# Interface substitutions in a minibinder against a lactose-specific PTS IIa component

The target was the lactose-specific IIa component of the PTS system from Erysipelotrichales.

Target sequence: MEELEISLMQIISYSGEARSLCFEALQSYRDGDKEAGRKQYKDAEENLYTAKRAHSRILKQSANGEFDQISLLMVHAEDQMMASEIIYQMTRELFHCMSETKG

Starting binder sequence: SDEVIKLLEKIASPGISAEEAEYYIKQIKKIFKENPDNIKYKEVTLDVEVLVLAVKNKDFKPLRKQARYIIFRLQ

Predicted complex (target, then binder):
């Protein structure tokens, strides 16, 4: 149970950081600071990777039958990681749009 | 201007102690309890509990990241 709480905490906190960094990266890019934007996007990738590693531990625990019940915190961790993955991918697409637009 | 954001900024500070973080989390929870109709506070209540877990685990990197994320949600 202690290991589960640690994994959920890591998923949620690293996913949240990744998502906020994506929005910061887009803002930096819009402000003309592409160097900061690229760094923030790279930092977002690293945070998301850490969240995914913690999620792999949850999947292993589930496969070993270590969970009796689904908690709200587990649901929160799953939805936060998915939201961050989607926002991360959309951020990349928005960078392409911003680079191709002459506006 | 928002006292909750100022408290979260303190939690996100480098070198924050577990004792200091616990104090600031208590103040945040008090403000939430005093403002039961605040929708933004309701939406992040579970995320504030993640701060408690990070302090309990003495894991200061997740603590700072979670504090920054909650600030992002409140702005």
């Amino acid at each position: 149970m202690e290991e589960l709480e640690i994994s959920l905490m890591q998923i949620i906190s690293y996913s949240g950081e990744a998502r906020s960094l994506c929005f910061e990266a887009l803002q930096s890019y819009r402000d003309g600071d592409k160097e900061a934007g690229r760094k923030q996007y790279k930092d977002a990738e690293e945070n998301l990777y850490t969240a995914k590693r913690a999620h792999s531990r949850i999947l292993k625990q589930s496969a070993n039958g270590e969970f009796d019940q689904i908690s709200l915190l587990m649901v929160h961790a799953e939805d936060q990681m998915m939201a961050s993955e989607i926002i991360y991918q959309m951020t990349r697409e928005l960078f392409h749009c911003m680079s191709e637009t002459k506006g | 201007s928002d006292e909750v954001i100022k408290l979260l900024e303190k939690i996100a500070s480098p070198g924050i102690s577990a004792e200091e973080a616990e104090y600031y989390i208590k103040q945040i929870k008090k403000i939430f309890k005093e403002n039961p109709d605040n929708i933004k506070y309701k939406e992040v209540t579970l995320d504030v509990e993640v701060l408690v877990l990070a302090v309990k685990n003495k894991d200061f990197k997740p603590l700072r990241k979670q504090a920054r994320y909650i600030i992002f949600r409140l702005q």

All structures and binding outcomes described here were computed, not measured.

## Helices 3 and 4 along the target

Adding K61→R and R68→T to binder helix 4 was predicted to make binding much weaker. K61 had only grazed target Y14, whereas R68 had formed a salt bridge with target E17. Losing that charge pair may have mattered, but the candidate could not be placed reliably on the target, and the two effects could not be separated. The starting design remained the incumbent.

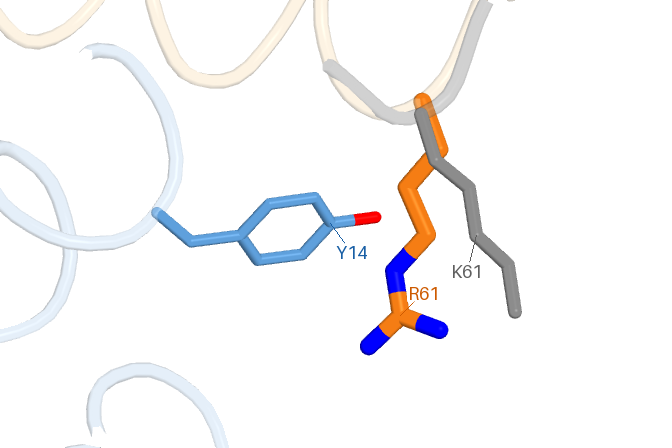
Binder K61→R near target Y14, with the old side chain in gray, the new one in orange and the target in blue. Throughout, dashed lines are the polar contacts of just the one model drawn; only those that persist from model to model count as bonds in the text.

Upon A54→Q in helix 3, the complex was expected to form far less readily, and the substitution was dropped. The alanine had rested against target M9, and no dependable arrangement emerged with glutamine. A longer, polar side chain probably did not fit there.

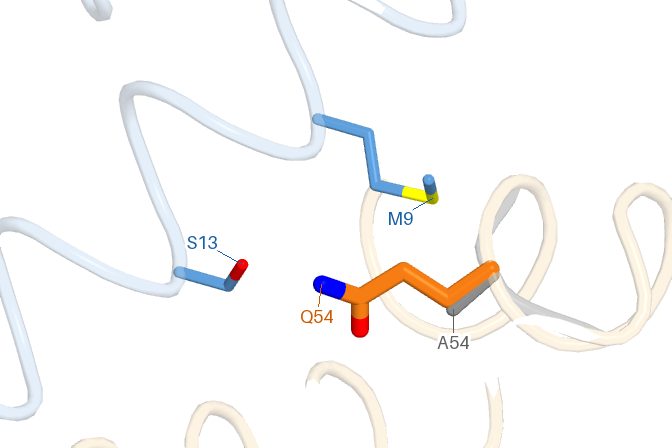
Binder A54→Q, overlaid on the earlier design's pose, with target M9 and S13.

The candidate carrying N57→Y in helix 3 and P62→V in helix 4 was predicted to bind better, and it became the incumbent. Tyrosine kept the asparagine's contacts with target I6 and M9, extended to E2 and E5, and hydrogen-bonded to E5. Valine lay against target M9, as proline had. Elsewhere, binder L53 reached target E5, while binder A54 and K65 lost some packing. The ring's broader coverage was a plausible cause, although neither substitution was tested alone.

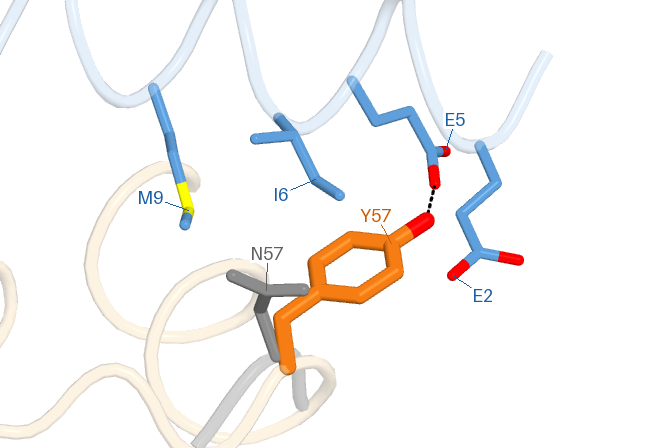
Binder N57→Y with target E2, E5, I6 and M9.

K65→Y in helix 4 left predicted affinity much lower and was not kept. The lysine had lain along target Y14 and hydrogen-bonded to N47. Tyrosine touched target Y14 and E17 but lost that bond, and binder F72 parted from target S20. Aromatic packing apparently could not replace the lysine's polar contact.

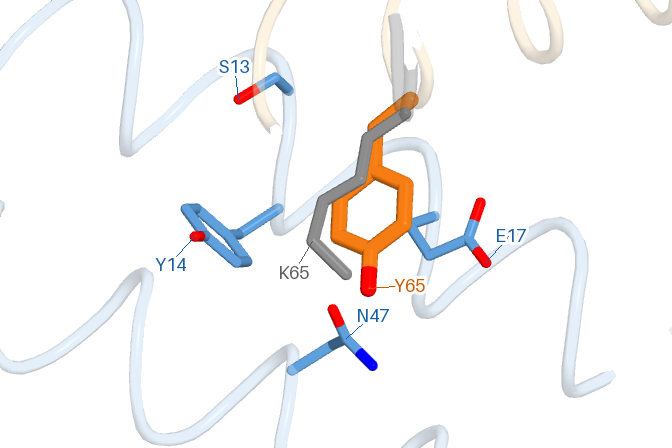
Binder K65→Y with target S13, Y14, E17 and N47.

## Helix 3 and the surface around target M9

V50→T weakened the modelled interaction, so valine stayed. Both side chains met target M9 and I12, and the contacts alone did not explain the difference. Threonine resembles valine in shape, but its hydroxyl may have been costly to bury against two nonpolar residues.

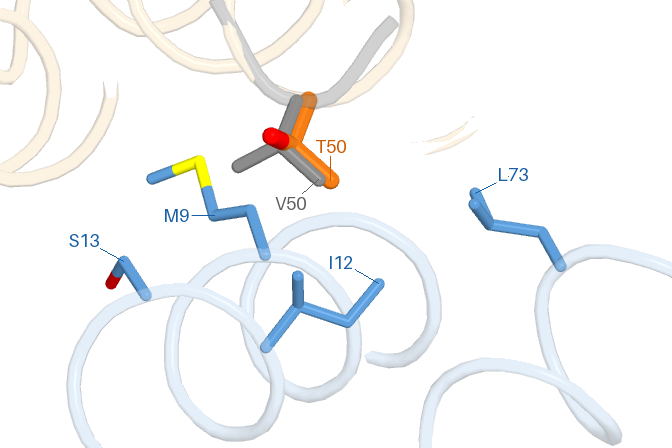
Binder V50→T with target M9, I12, S13 and L73.

Predicted binding deteriorated after L53→F, and the incumbent stood. Phenylalanine retained the leucine's contacts with target E5 and M9 and also reached L73. The added contact brought no net benefit, perhaps because a rigid ring fitted the space less comfortably.

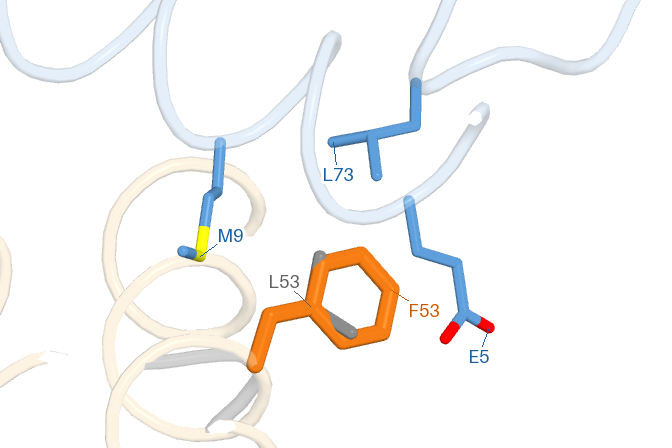
Binder L53→F with target E5, M9 and L73.

Introducing Y57→W made little difference to computed binding, and tyrosine was retained. Tryptophan still covered target E2, I6 and M9 and hydrogen-bonded to E5, though it no longer packed against that glutamate. Either aromatic hydrogen-bond donor seemed to suit this partly acidic, partly nonpolar patch.

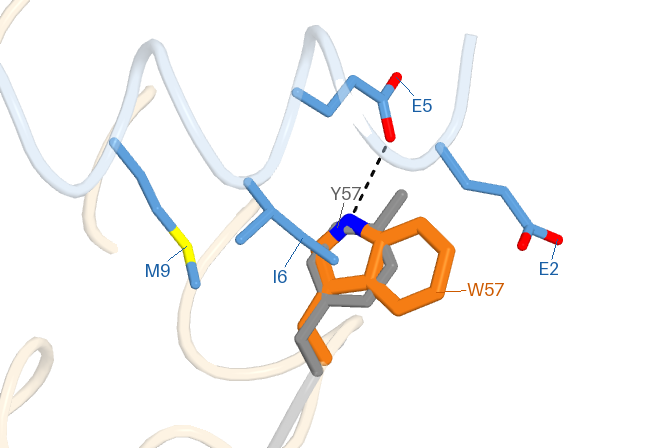
Binder Y57→W with target E2, E5, I6 and M9.

With L53→V, the complex was predicted to form much less readily, and the candidate was discarded. Valine still touched target E5 and M9, but binder Y57 lost its contact with target M9. Together with the phenylalanine result, this suggested that leucine's length and shape mattered beyond its hydrophobicity.

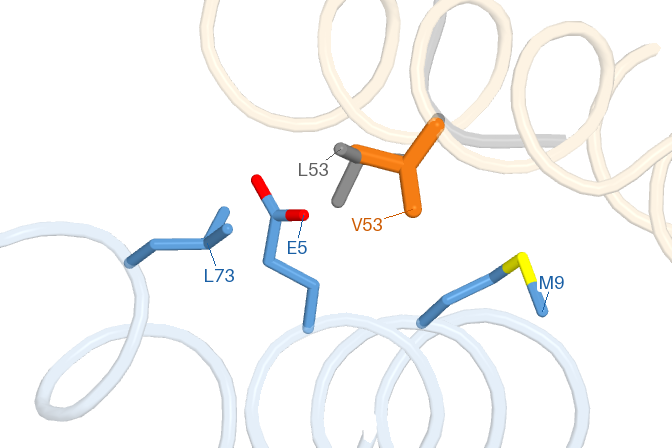
Binder L53→V with target E5, M9 and L73.

The candidate combining D47→E and Y57→K was expected to bind far worse and was set aside. Glutamate preserved the aspartate's packing and hydrogen bond with target H76. Lysine still met target I6 and M9 and formed salt bridges with E2 and E5, while binder K56 lost its own bridge to target E5. The neighbouring lysines may have competed, although the missing ring or the longer acid at position 47 could also have been responsible.

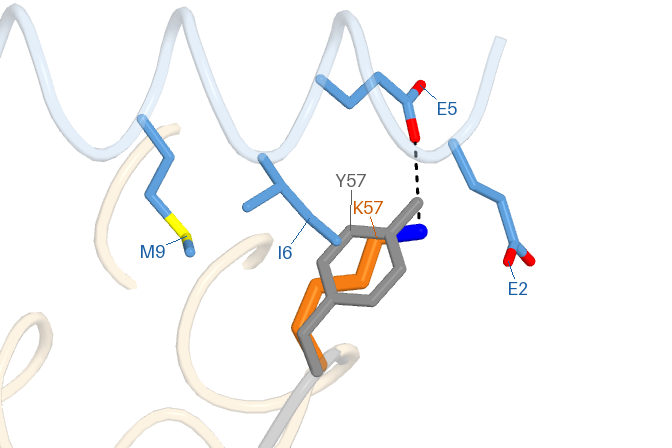
Binder Y57→K with target E2, E5, I6 and M9.

L46→R appeared to leave modelled affinity lower and was not adopted. Arginine lay against target L72 and H76, as leucine had, but binder Y57 and F72 lost contact with target M9 and S20, respectively. A charged group was probably a poor neighbour for the target leucine.

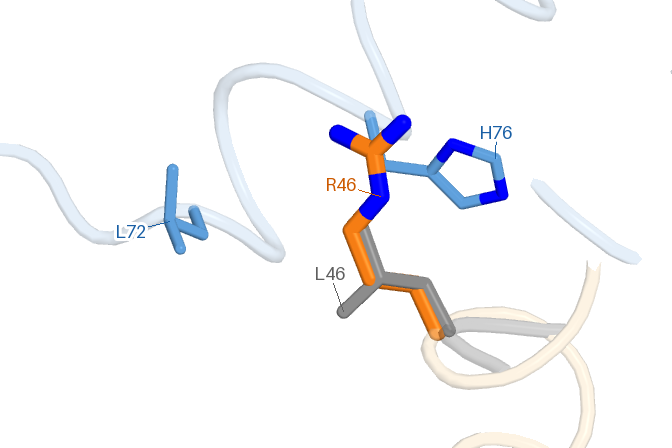
Binder L46→R with target L72 and H76.

The predicted effect of A54→Y was a greatly weakened interaction, so alanine stayed. In the incumbent, A54 only brushed target M9, and the tyrosine candidate had no reliable bound structure. As with glutamine, a larger side chain probably kept helix 3 from approaching the target closely.

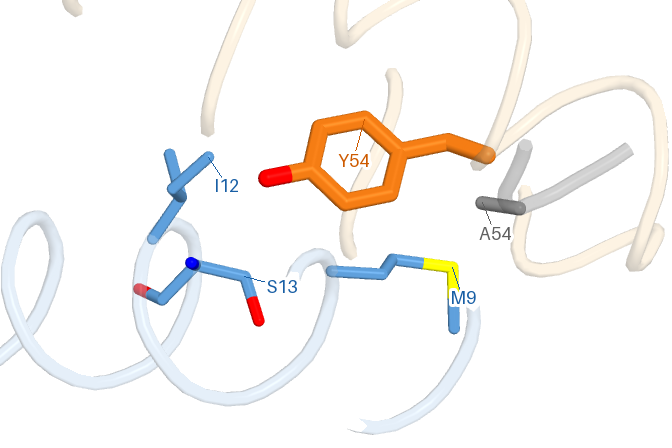
Binder A54→Y with target M9, I12 and S13.

Computed binding deteriorated sharply after L46→I and V50→R, and neither was carried forward. L46 had contacted target L72 and H76, and V50 had contacted target M9 and I12, but the new contacts could not be established. A large, charged residue on the nonpolar patch was the likelier problem, consistent with the threonine result, though isoleucine may have contributed.

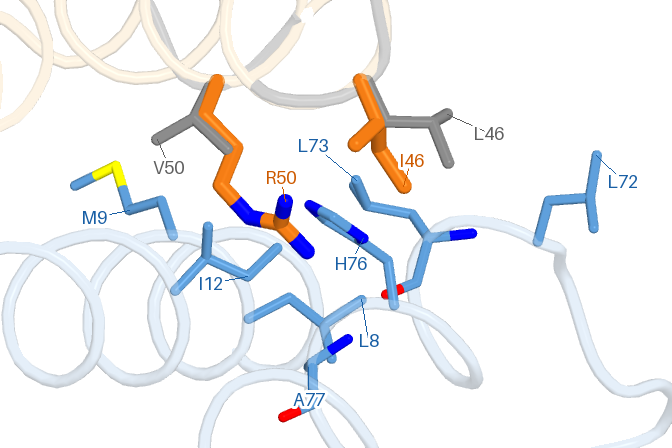
Binder V50→R and L46→I, overlaid on the earlier design's pose, with target L8, M9, I12, L72, L73, H76 and A77.

## Helix 4 opposite target M9 to S20

Adding V62→W to the binder was expected to make binding much weaker, and the incumbent was kept. Valine had sat against target M9, whereas tryptophan yielded no trustworthy model of the complex. The indole was presumably too bulky for the gap between the proteins.

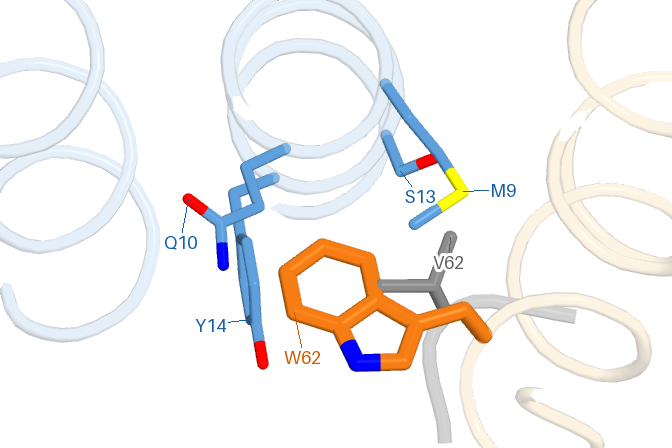
Binder V62→W with target M9, Q10, S13 and Y14.

Upon V62→G and Y69→F, the complex was predicted to form about as readily, which left the incumbent in place. Glycine gave up the contact with target M9 and only skimmed S13. Phenylalanine stayed against target G16 and R19 but lacked the tyrosine's hydrogen bonds to R19 and Q80. Among other shifts, binder R68 bridged to target E17. Either the lost contacts contributed little, or gains and losses offset each other.

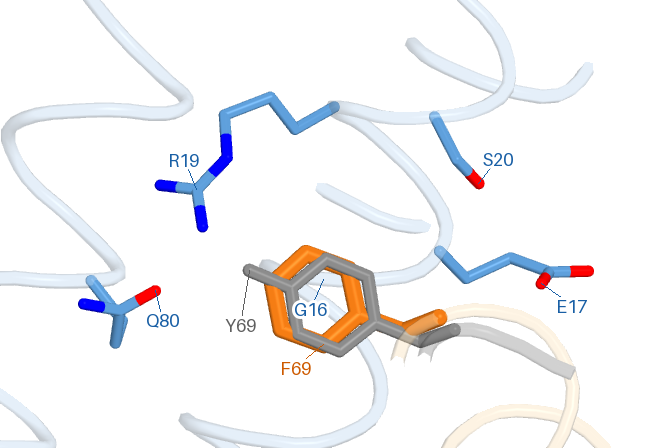
Binder Y69→F with target G16, E17, R19, S20 and Q80.

The K65→R candidate bound worse in the predictions and was rejected. Arginine exchanged the lysine's contacts with target Y14 and N47 for a hydrogen bond to S13 and a salt bridge with E17. Binder Y57, Q66 and Y69 also lost packing. Positive charge alone thus seemed insufficient, and the placement of the side chain probably mattered.

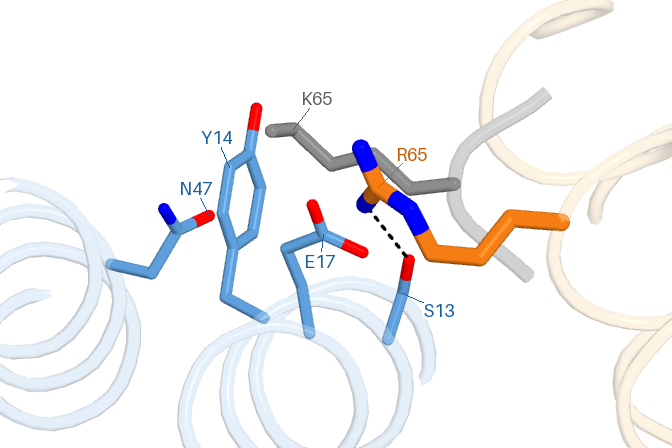
Binder K65→R with target S13, Y14, E17 and N47.

K61→V left predicted affinity higher, and this candidate became the incumbent. Like lysine, valine made only glancing contact with target Y14. Nearby, however, binder K65 gained packing against target E17, and binder R68 formed a salt bridge with it. The benefit may have been indirect, but those contacts had also appeared in candidates that did not improve, so they were not a full explanation.

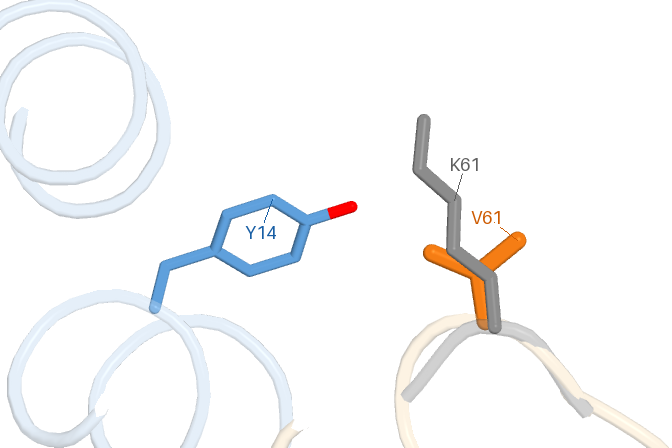
Binder K61→V with target Y14.

Y69→G strengthened the computed interaction and was carried into the incumbent. It removed the tyrosine's packing against target G16 and R19 and its hydrogen bonds to R19 and Q80, leaving only a faint contact with S20. The contacts did not account for the gain. Possibly, accommodating the ring among polar target residues had cost more than its interactions returned.

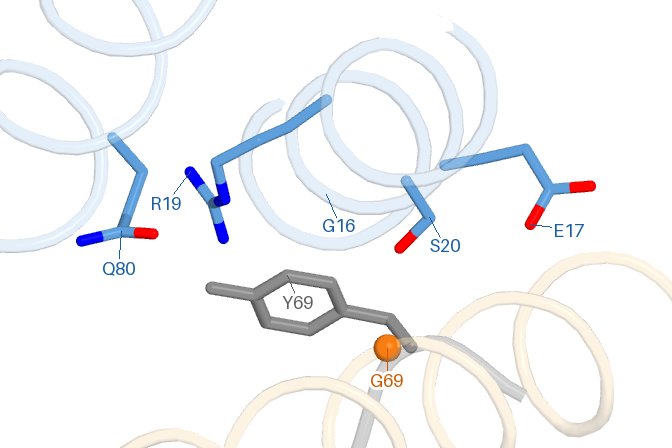
Binder Y69→G with target G16, E17, R19, S20 and Q80.

## Binder lysines near target E17 and E5

Predicted binding fell steeply after K65→N, so lysine was retained. It had lain along target Y14 and E17 and hydrogen-bonded to N47, whereas asparagine scarcely reached S13 and E17. The salt bridge from binder R68 to target E17 also disappeared. Every replacement at position 65 had lost the bond to target N47, suggesting that lysine's reach and terminal amine suited the site.

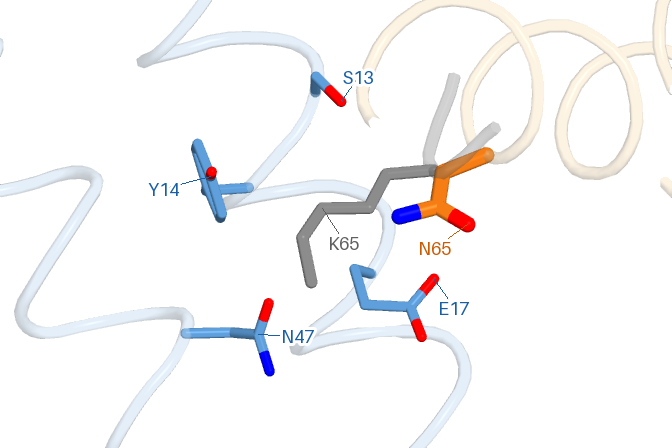
Binder K65→N with target S13, Y14, E17 and N47.

Introducing K56→Q in helix 3 made no appreciable difference to expected binding, and the incumbent was unchanged. The lysine's salt bridge with target E5 gave way to a marginal contact. That charge pair apparently contributed little, as is common where water competes for both partners.

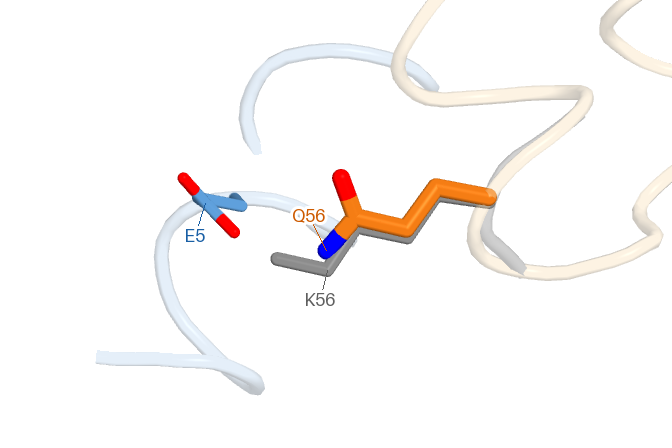
Binder K56→Q with target E5.

## The interface as a whole

The best design carried N57→Y, K61→V, P62→V and Y69→G. It was predicted to bind far better than the starting design, and its interface was modelled with confidence.

Final binder sequence: SDEVIKLLEKIASPGISAEEAEYYIKQIKKIFKENPDNIKYKEVTLDVEVLVLAVKYKDFVVLRKQARGIIFRLQ

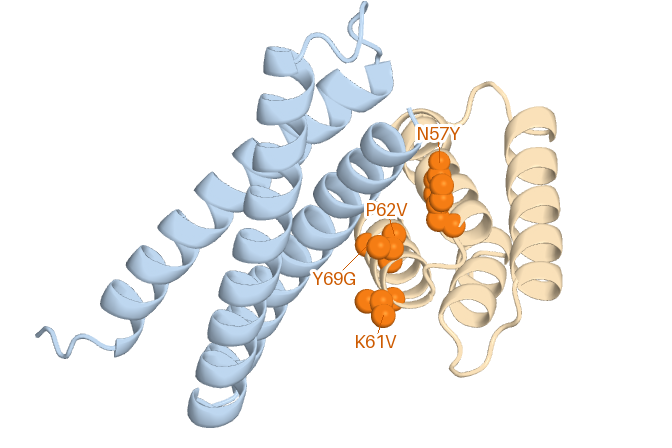
The final complex, with the target in pale blue, the binder in pale orange and side chains that differ from the start as orange spheres.

The predictions favored a closely fitted nonpolar surface around target M9 and I12, supplied by binder V50, L53 and V62, with binder L46 against target L72 and H76. At binder position 57, they favored an aromatic hydrogen-bond donor, tyrosine or tryptophan, covering target I6 and M9 and bonding to E5. At position 65, a lysine reaching target Y14 and N47 outperformed every alternative tried. Binder D47, R68 and F72 also contacted target H76, E17 and F23, respectively, although their individual contributions were not isolated.

Elsewhere on the binder, the predictions preferred valine to lysine at 61 and glycine to tyrosine at 69, and they tolerated loss of the charge at 56. They argued against enlarging A54, placing tryptophan at 62, replacing L53 with a shorter or aromatic residue, and putting polar or charged groups at 46 or 50. Overall, they favored side chains that fitted their sites over those that merely added contacts.